# A nanobody against the Campylobacter Cys-tRNA(Pro)/Cys-tRNA(Cys) deacylase

The starting design is a 123-residue nanobody that meets the Campylobacter deacylase with all three CDR loops and part of its framework.

Target sequence: MSHKTNAARFLDELGINYELKSYKVDPERIDAVHIAEDAGLDITQVYKTIVCKADNEFVVACLQGDLSLNLKELAKIAGAKRCELIAIKDLPKITGYIRGGCSPLAMKRKFRTFIDNKALLNDKIYISAGIRGLQIFLSSKDLAKATDALFCDISQA

Starting nanobody sequence: EVQLVESGGGLVQPGGSLRLSCAASGFTFGISIVGWFRQAPGQEREFVALIRWKDGGTDYSDSARGRFTISRDNAKNTVYLQMNSLKPEDTGVYFCAAVVISPRSGYRGESYWGQGTQVTVSS

A model of the two together, with the target as the first chain:
């Protein structure tokens, strides 16, 4: 029996209910859209975690997997002049996670976290459990509580 | 507070059309998204369509895309769902929902749901 991921253990310590969903990893198709397709999940419930640099601050955005992050709105909400995606190669040293396994939970450091407001229209959402092949299914409001996140209008088609 | 009242449901034959309305009352400041969801008997509630209040951008479920159109009338604070080419699998209770977010509240979001309107597609 494998150990729980750091993200799941973090939720346990907070007393937050969640479910785990395993899926088969295709190393060439690790984005949220393909995960939803392969796992038979509703894409409107599958959320991706994107790390950005807002001026001199790293911030975390969670949004529906098939939507684009509105960097201008994220910058505005974060109080930054400019916001841009970090390089994927930098993700492990900033967060402790790799691409396709980046959880908004239990990162190496605390970062301001913003959840797209569409998440309030779902009772529960899927996020990475911090490793490829495993998703956490939990209340969007509980995710906001666990990450001290705010709900914001940060997605675009 | 925002209150949502759906109307326009009914009984229709396959291939028919219906237009649902969602009238928002109370306040409209802070509304971010208005959407339609549906629930068939014994099923979980599922997303149908949404419209972003700020820029009018829309999103649809795969089952709705190409057949349903969401729109809004700013003067009446009303959102519409035009449903064409209706199928028996579209049968269910259709709910209007809204997300309200305000910078003054520190970007805390609230969701509001209507009571639902029944749509039945049957011959």
């Amino acid at each position: 029996m494998s150990h729980k991921t750091n993200a799941a253990r973090f939720l346990d310590e907070l007393g937050i209910n969640y479910e785990l969903k395993s899926y088969k990893v295709d190393p060439e198709r690790i984005d949220a859209v393909h995960i939803a397709e392969d796992a038979g999940l509703d894409i409107t419930q599958v959320y991706k975690t994107i790390v950005c640099k807002a001026d001199n601050e790293f911030v975390v955005a969670c949004l529906q997997g098939d939507l684009s992050l509105n960097l201008k709105e994220l910058a505005k909400i974060a109080g930054a002049k400019r916001c841009e995606l970090i390089a994927i190669k930098d993700l492990p040293k900033i967060t402790g996670y790799i691409r396709g396994g980046c959880s908004p939970l239990a990162m190496k450091r605390k970062f301001r976290t913003f959840i797209d407001n569409k998440a309030l229209l779902n009772d529960k959402i899927y996020i990475s459990a911090g490793i490829r092949g495993l998703q956490i299914f939990l209340s969007s409001k509980d995710l906001a509580k666990a990450t001290d996140a705010l709900f914001c209008d940060i997605s675009q088609a | 507070e925002v209150q949502l009242v759906e109307s326009g449901g009914g009984l229709v034959q396959p291939g028919g059309s219906l237009r649902l309305s969602c009238a928002a009352s109370g306040f409209t400041f802070g509304i971010s998204i208005v959407g339609w969801f549906r629930q068939a008997p014994g099923q979980e509630r599922e997303f149908v369509a949404l419209i972003r209040w700020k820029d009018g951008g829309t999103d649809y479920s795969d089952s709705a895309r190409g057949r349903f159109t969401i729109s809004r009338d700013n003067a009446k604070n009303t959102v519409y769902l035009q449903m064409n080419s209706l199928k028996p699998e579209d049968t269910g209770v259709y709910f209007c929902a809204a997300v309200v977010i305000s910078p003054r509240s520190g970007y805390r979001g609230e969701s509001y749901w209507g009571q639902g309107t029944q749509v039945t597609v049957s011959s």

Numbering runs sequentially along each chain and follows no antibody scheme. Nanobody F37, V99 and W113 gather around target L121, with V99 also reaching target N117 and L120. Target K118 lies against nanobody I33 and L50 and pairs with nanobody D59. In CDR2, R52 hydrogen-bonds to target S155, and K54 forms a salt bridge with target E73.

All structures and changes in binding described here are computed, not measured. Each design is built on and compared with the template, the best design so far.

## A97W

With A97W in CDR3, the nanobody is far less likely to bind, by the model. Alanine only grazes target L121, and the tryptophan variant cannot be placed reliably. The indole may be too large for this site.

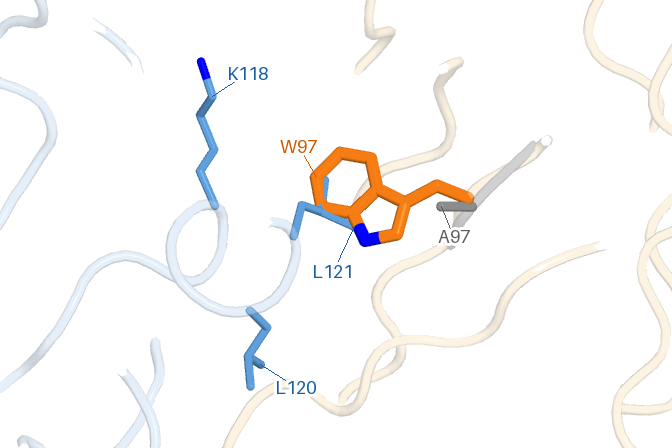
A97W laid onto the earlier pose near target K118, L120 and L121, with the old side chain gray, the new one orange and target residues blue. Throughout, dashed lines are the polar contacts of just the one model drawn; some don't hold up in repeat predictions, and the text doesn't count them.

## A97L

A97L reduces predicted binding. Leucine rests more fully against target L121, but nanobody F47 loses target T44 and nanobody V99 loses target N117. Extra bulk here seems to gain local contact by displacing other parts of the interface.

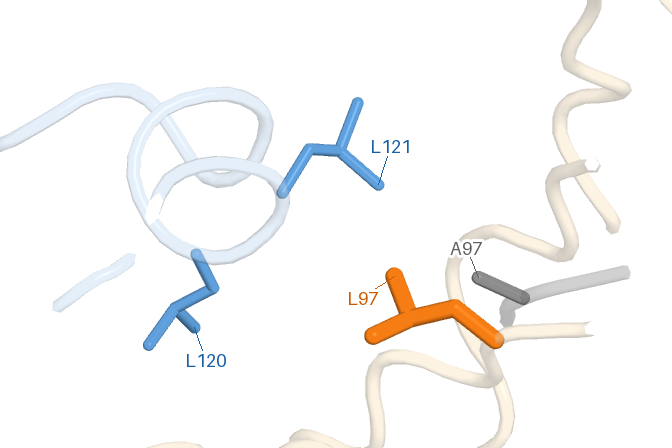
A97L beside target L120 and L121.

## K54R

The CDR2 change K54R improves predicted binding and enters the template. Where lysine pairs with target E73, arginine lies against it, bridges to target D153 and hydrogen-bonds to the backbone of target S155. Its longer reach and branched guanidinium group probably suit this cluster of acceptors. Nanobody R52 and A97 also gain packing against target Q156 and L121, respectively.

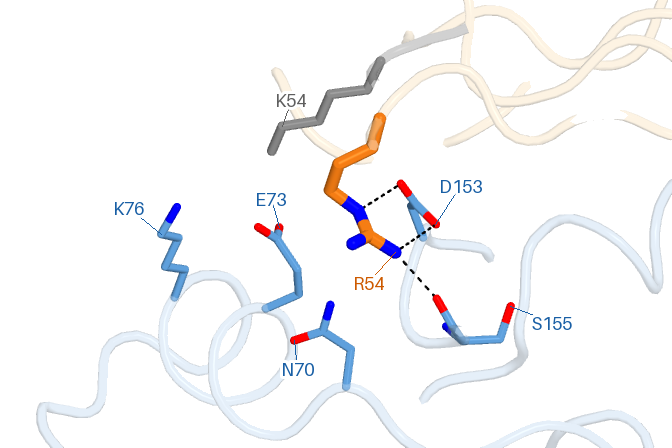
K54R among target N70, E73, K76, D153 and S155.

## G109V

G109V, in CDR3, is predicted to destabilize the complex. Glycine's backbone hydrogen bond with target F151 gives way to valine packing against target L120. Although nanobody R54 adds packing against target D153, nanobody A97, Y107 and R108 lose target L121, I77 and L150, respectively. The branched side chain may push the loop out of position.

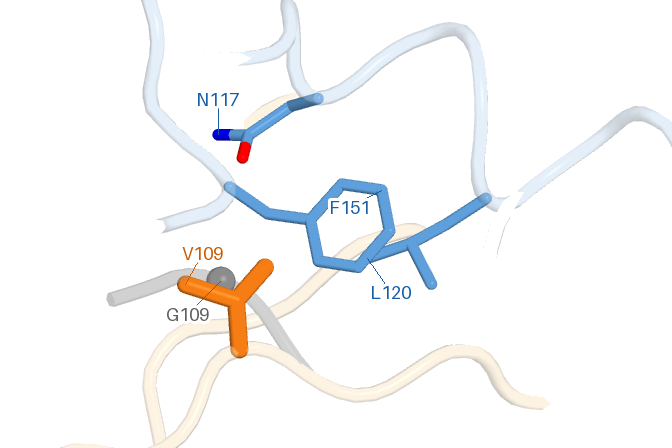
G109V near target N117, L120 and F151.

## G109A/S111A

The design with G109A/S111A is predicted to bind more tightly and becomes the template. Position 109 trades its backbone bond for glancing contact with target N117, L120 and F151. At 111, serine only brushes target L120, L121 and K141, whereas alanine settles against L120, a plausible fit for a small nonpolar group.

Nanobody R54 gains a salt bridge with target E73 but loses its bond to target S155, and nanobody D59 and Y107 release target Q64 and I77. Neither change can be credited alone.

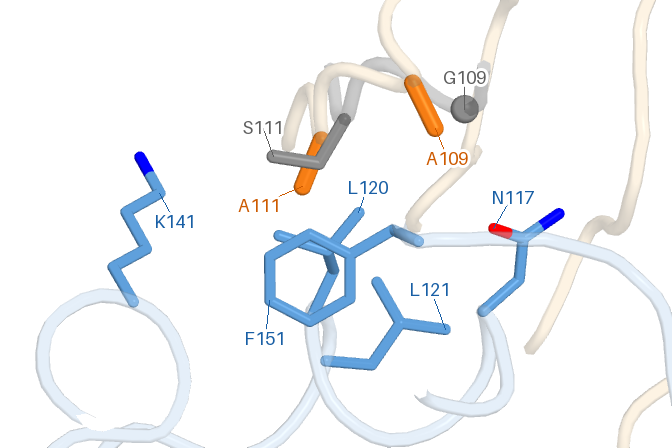
G109A/S111A with target N117, L120, L121, K141 and F151.

## S32I

S32I in CDR1 lowers predicted binding. Serine hydrogen-bonds to target N117, while isoleucine merely lies against target N117 and D153. A hydrocarbon is probably a poor partner for these polar groups.

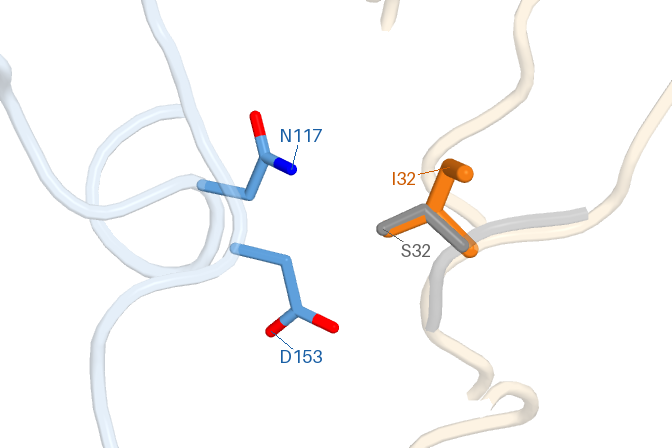
S32I beside target N117 and D153.

## R54Y

With R54Y, predicted binding is greatly reduced. Tyrosine contacts target D153 and bonds to the backbone of target S155, and nanobody S32 gains a hydrogen bond to D153. These gains apparently cannot replace arginine's salt bridges with target E73 and D153.

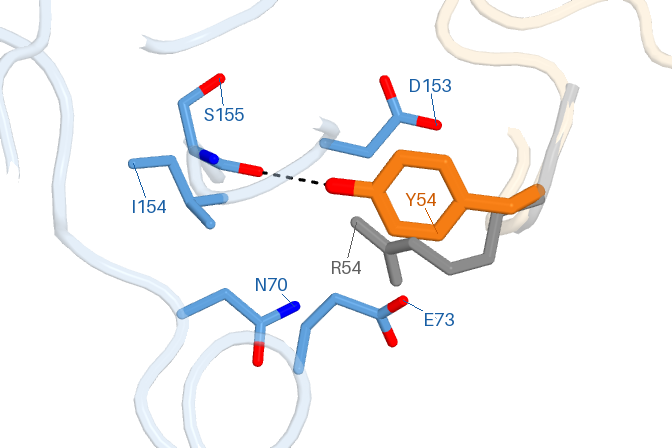
R54Y among target N70, E73, D153, I154 and S155.

## R54V

The R54V design is predicted to bind more weakly. Short, neutral valine scarcely reaches target E73 and forfeits the salt bridges, although nanobody S32 again bonds to target D153. The contacts do not explain why valine costs less than tyrosine.

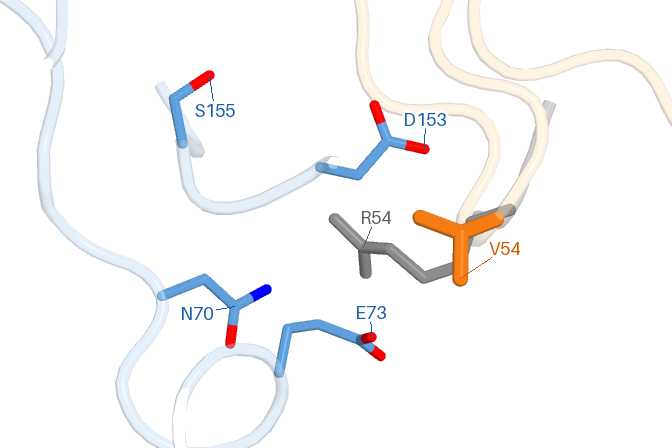
R54V near target N70, E73, D153 and S155.

## S32T/L50E

Together, S32T/L50E are predicted to destabilize the complex severely. Threonine keeps the hydrogen bond to target N117, and glutamate, in CDR2, keeps leucine's contact with target K118 while adding a salt bridge. However, nanobody F47 loses K118 and nanobody A111 loses target L120. Nanobody R54 exchanges its bridge to target E73 for a bond to target S155, and nanobody A109 settles against target F151.

Burying an acid by a lysine already paired with nanobody D59 may cost more than it returns, but neither change is tested alone.

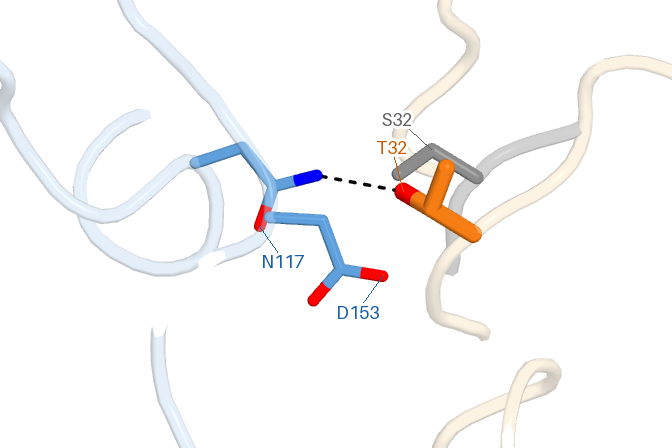
S32T beside target N117 and D153.

## G106R

G106R in CDR3 is predicted to stabilize the complex and is carried forward. Glycine has no lasting partner, whereas arginine lies against target K145. Both are positive, so any benefit there presumably comes from their long aliphatic stems. Nanobody Y107 also gains target K141 and A144, suggesting a better-seated loop, and nanobody R54 recovers its bond to target S155.

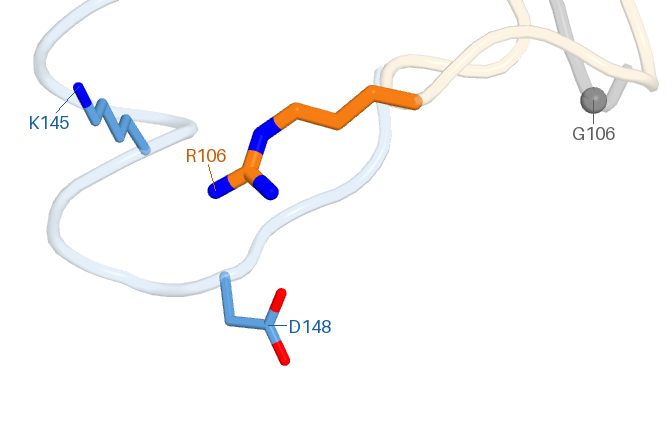
G106R near target K145 and D148, with the old nanobody laid onto the new pose.

## R54E

R54E makes the nanobody less likely to bind, by the model. Arginine's salt bridges and hydrogen bond vanish, and glutamate sits close to target E73, where repulsion is likely. Nanobody R52 loses target Q156 and nanobody E110 loses its bridge to target K141, though nanobody Y107 gains target K145.

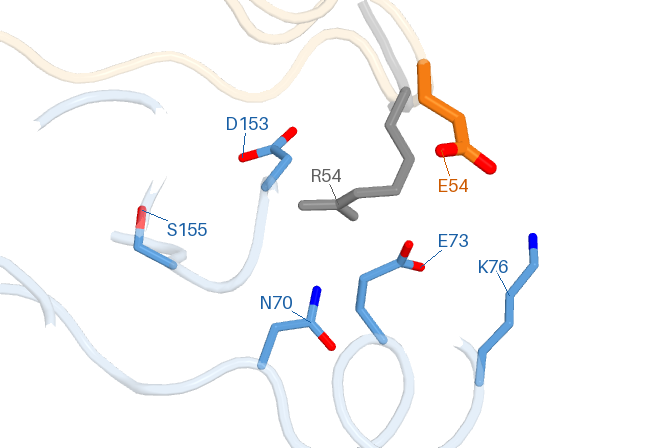
R54E among target N70, E73, K76, D153 and S155.

## R52N/R54K

For R52N/R54K, predicted binding is reduced. Nanobody R52 engages target D153, S155 and Q156, but the shorter asparagine only hydrogen-bonds to D153. Lysine at 54 pairs with target E73 yet approaches the like charge of target K76.

Neither position now offsets the charge of D153, which may contribute. Nanobody F47 and D59 also lose target K118, and nanobody A97 loses target L121, while nanobody R45 gains a bridge to target D123.

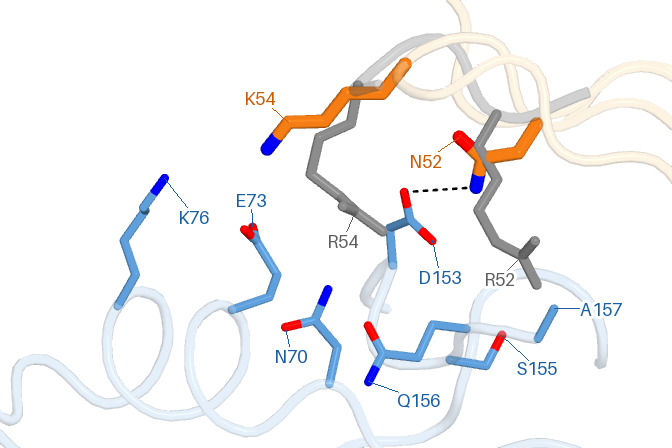
R52N/R54K with target N70, E73, K76, D153, S155, Q156 and A157.

## Y107I

Y107I in CDR3 leaves predicted binding essentially unchanged, and the template keeps tyrosine. Isoleucine preserves packing against target K141 and F151 and the backbone bond with F151. Contact with target A144 lapses, as do those of nanobody R106 and E110 with target K145 and K141. The aromatic ring appears dispensable.

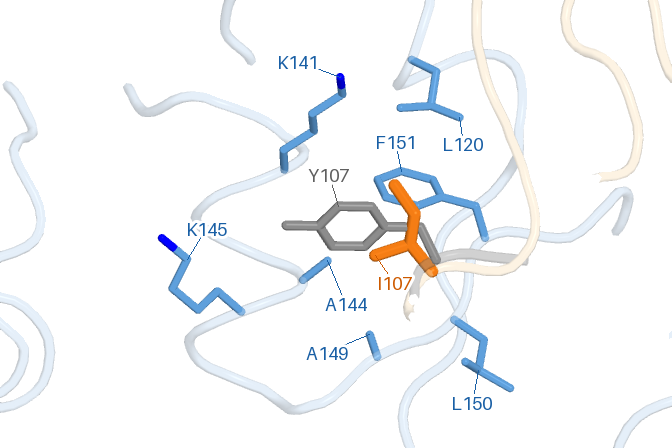
Y107I with target L120, K141, A144, K145, A149, L150 and F151.

## R54T/V99M

The R54T/V99M design is much less likely to bind, by the model. In the template, R54 holds target E73, D153 and S155, and V99 in CDR3 fits against target N117, L120 and L121. The variant yields no dependable pose, so lost charge and crowding by methionine both remain possible causes.

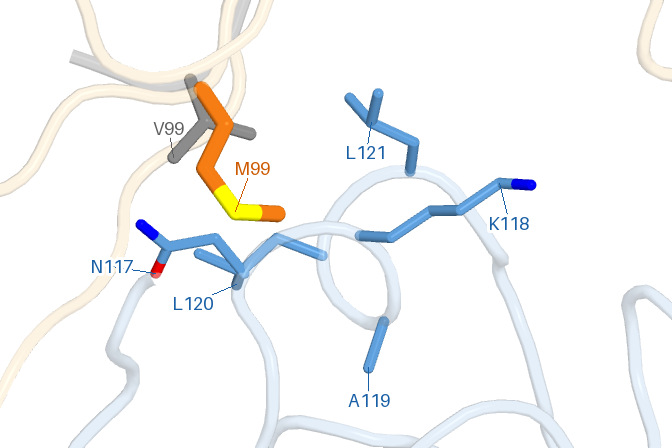
V99M laid onto the earlier pose near target N117, K118, A119, L120 and L121.

## D59G/Y107R

D59G/Y107R sharply reduces predicted binding. Glycine gives up the CDR2 salt bridge with target K118, and arginine keeps none of tyrosine's contacts with target K141, A144 and F151. Neither finds a stable partner. Nanobody R54 also loses its bridge to target E73, and nanobody A97 and R106 lose their packing. The share of each change is unknown.

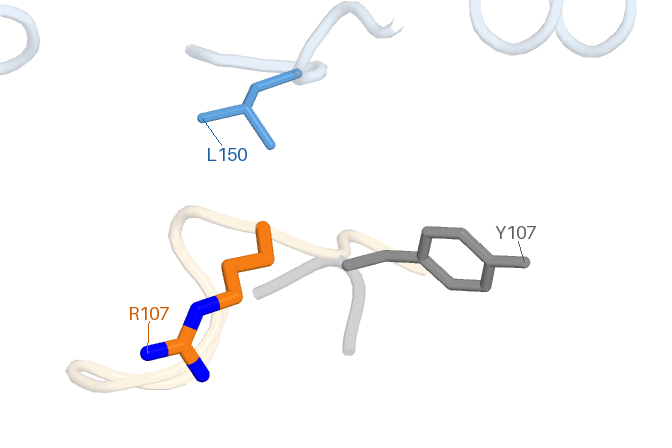
Y107R near target L150, with the old nanobody laid onto the new pose.

## The final design

The best design of the series carries K54R/G106R/G109A/S111A. It is predicted to bind far more tightly than the start, through a confidently modelled interface.

Final nanobody sequence: EVQLVESGGGLVQPGGSLRLSCAASGFTFGISIVGWFRQAPGQEREFVALIRWRDGGTDYSDSARGRFTISRDNAKNTVYLQMNSLKPEDTGVYFCAAVVISPRSRYRAEAYWGQGTQVTVSS

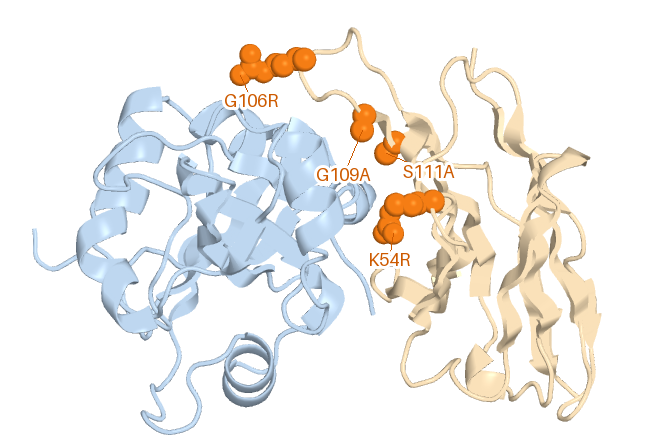
The final complex, with the target pale blue, the nanobody pale orange and side chains that differ from the start as orange spheres.

## What this target wants

The predictions favor nonpolar cover over target L120 and L121, supplied by nanobody I33, F37, A97, V99, A111 and W113. Small side chains are preferred at nanobody positions 97 and 109, with alanines at 109 and 111 supported only as a pair.

Around target E73, D153 and S155, the favored design places arginines at nanobody positions 52 and 54, with the clearest evidence at 54. Nanobody S32 offers target N117 a hydrogen bond, while nanobody F47, L50 and D59 give target K118 packing and a countercharge. Along target K141 to F151, the model favors nanobody R106 and accepts tyrosine or isoleucine at 107, both of which keep the backbone bond.

The predictions argue against bulk at 97, branched hydrocarbons at 32 or 109, and replacing arginine at 54. Glutamate at 50, asparagine at 52, glycine at 59, methionine at 99 and arginine at 107 are also suspect, though each appears only alongside another change.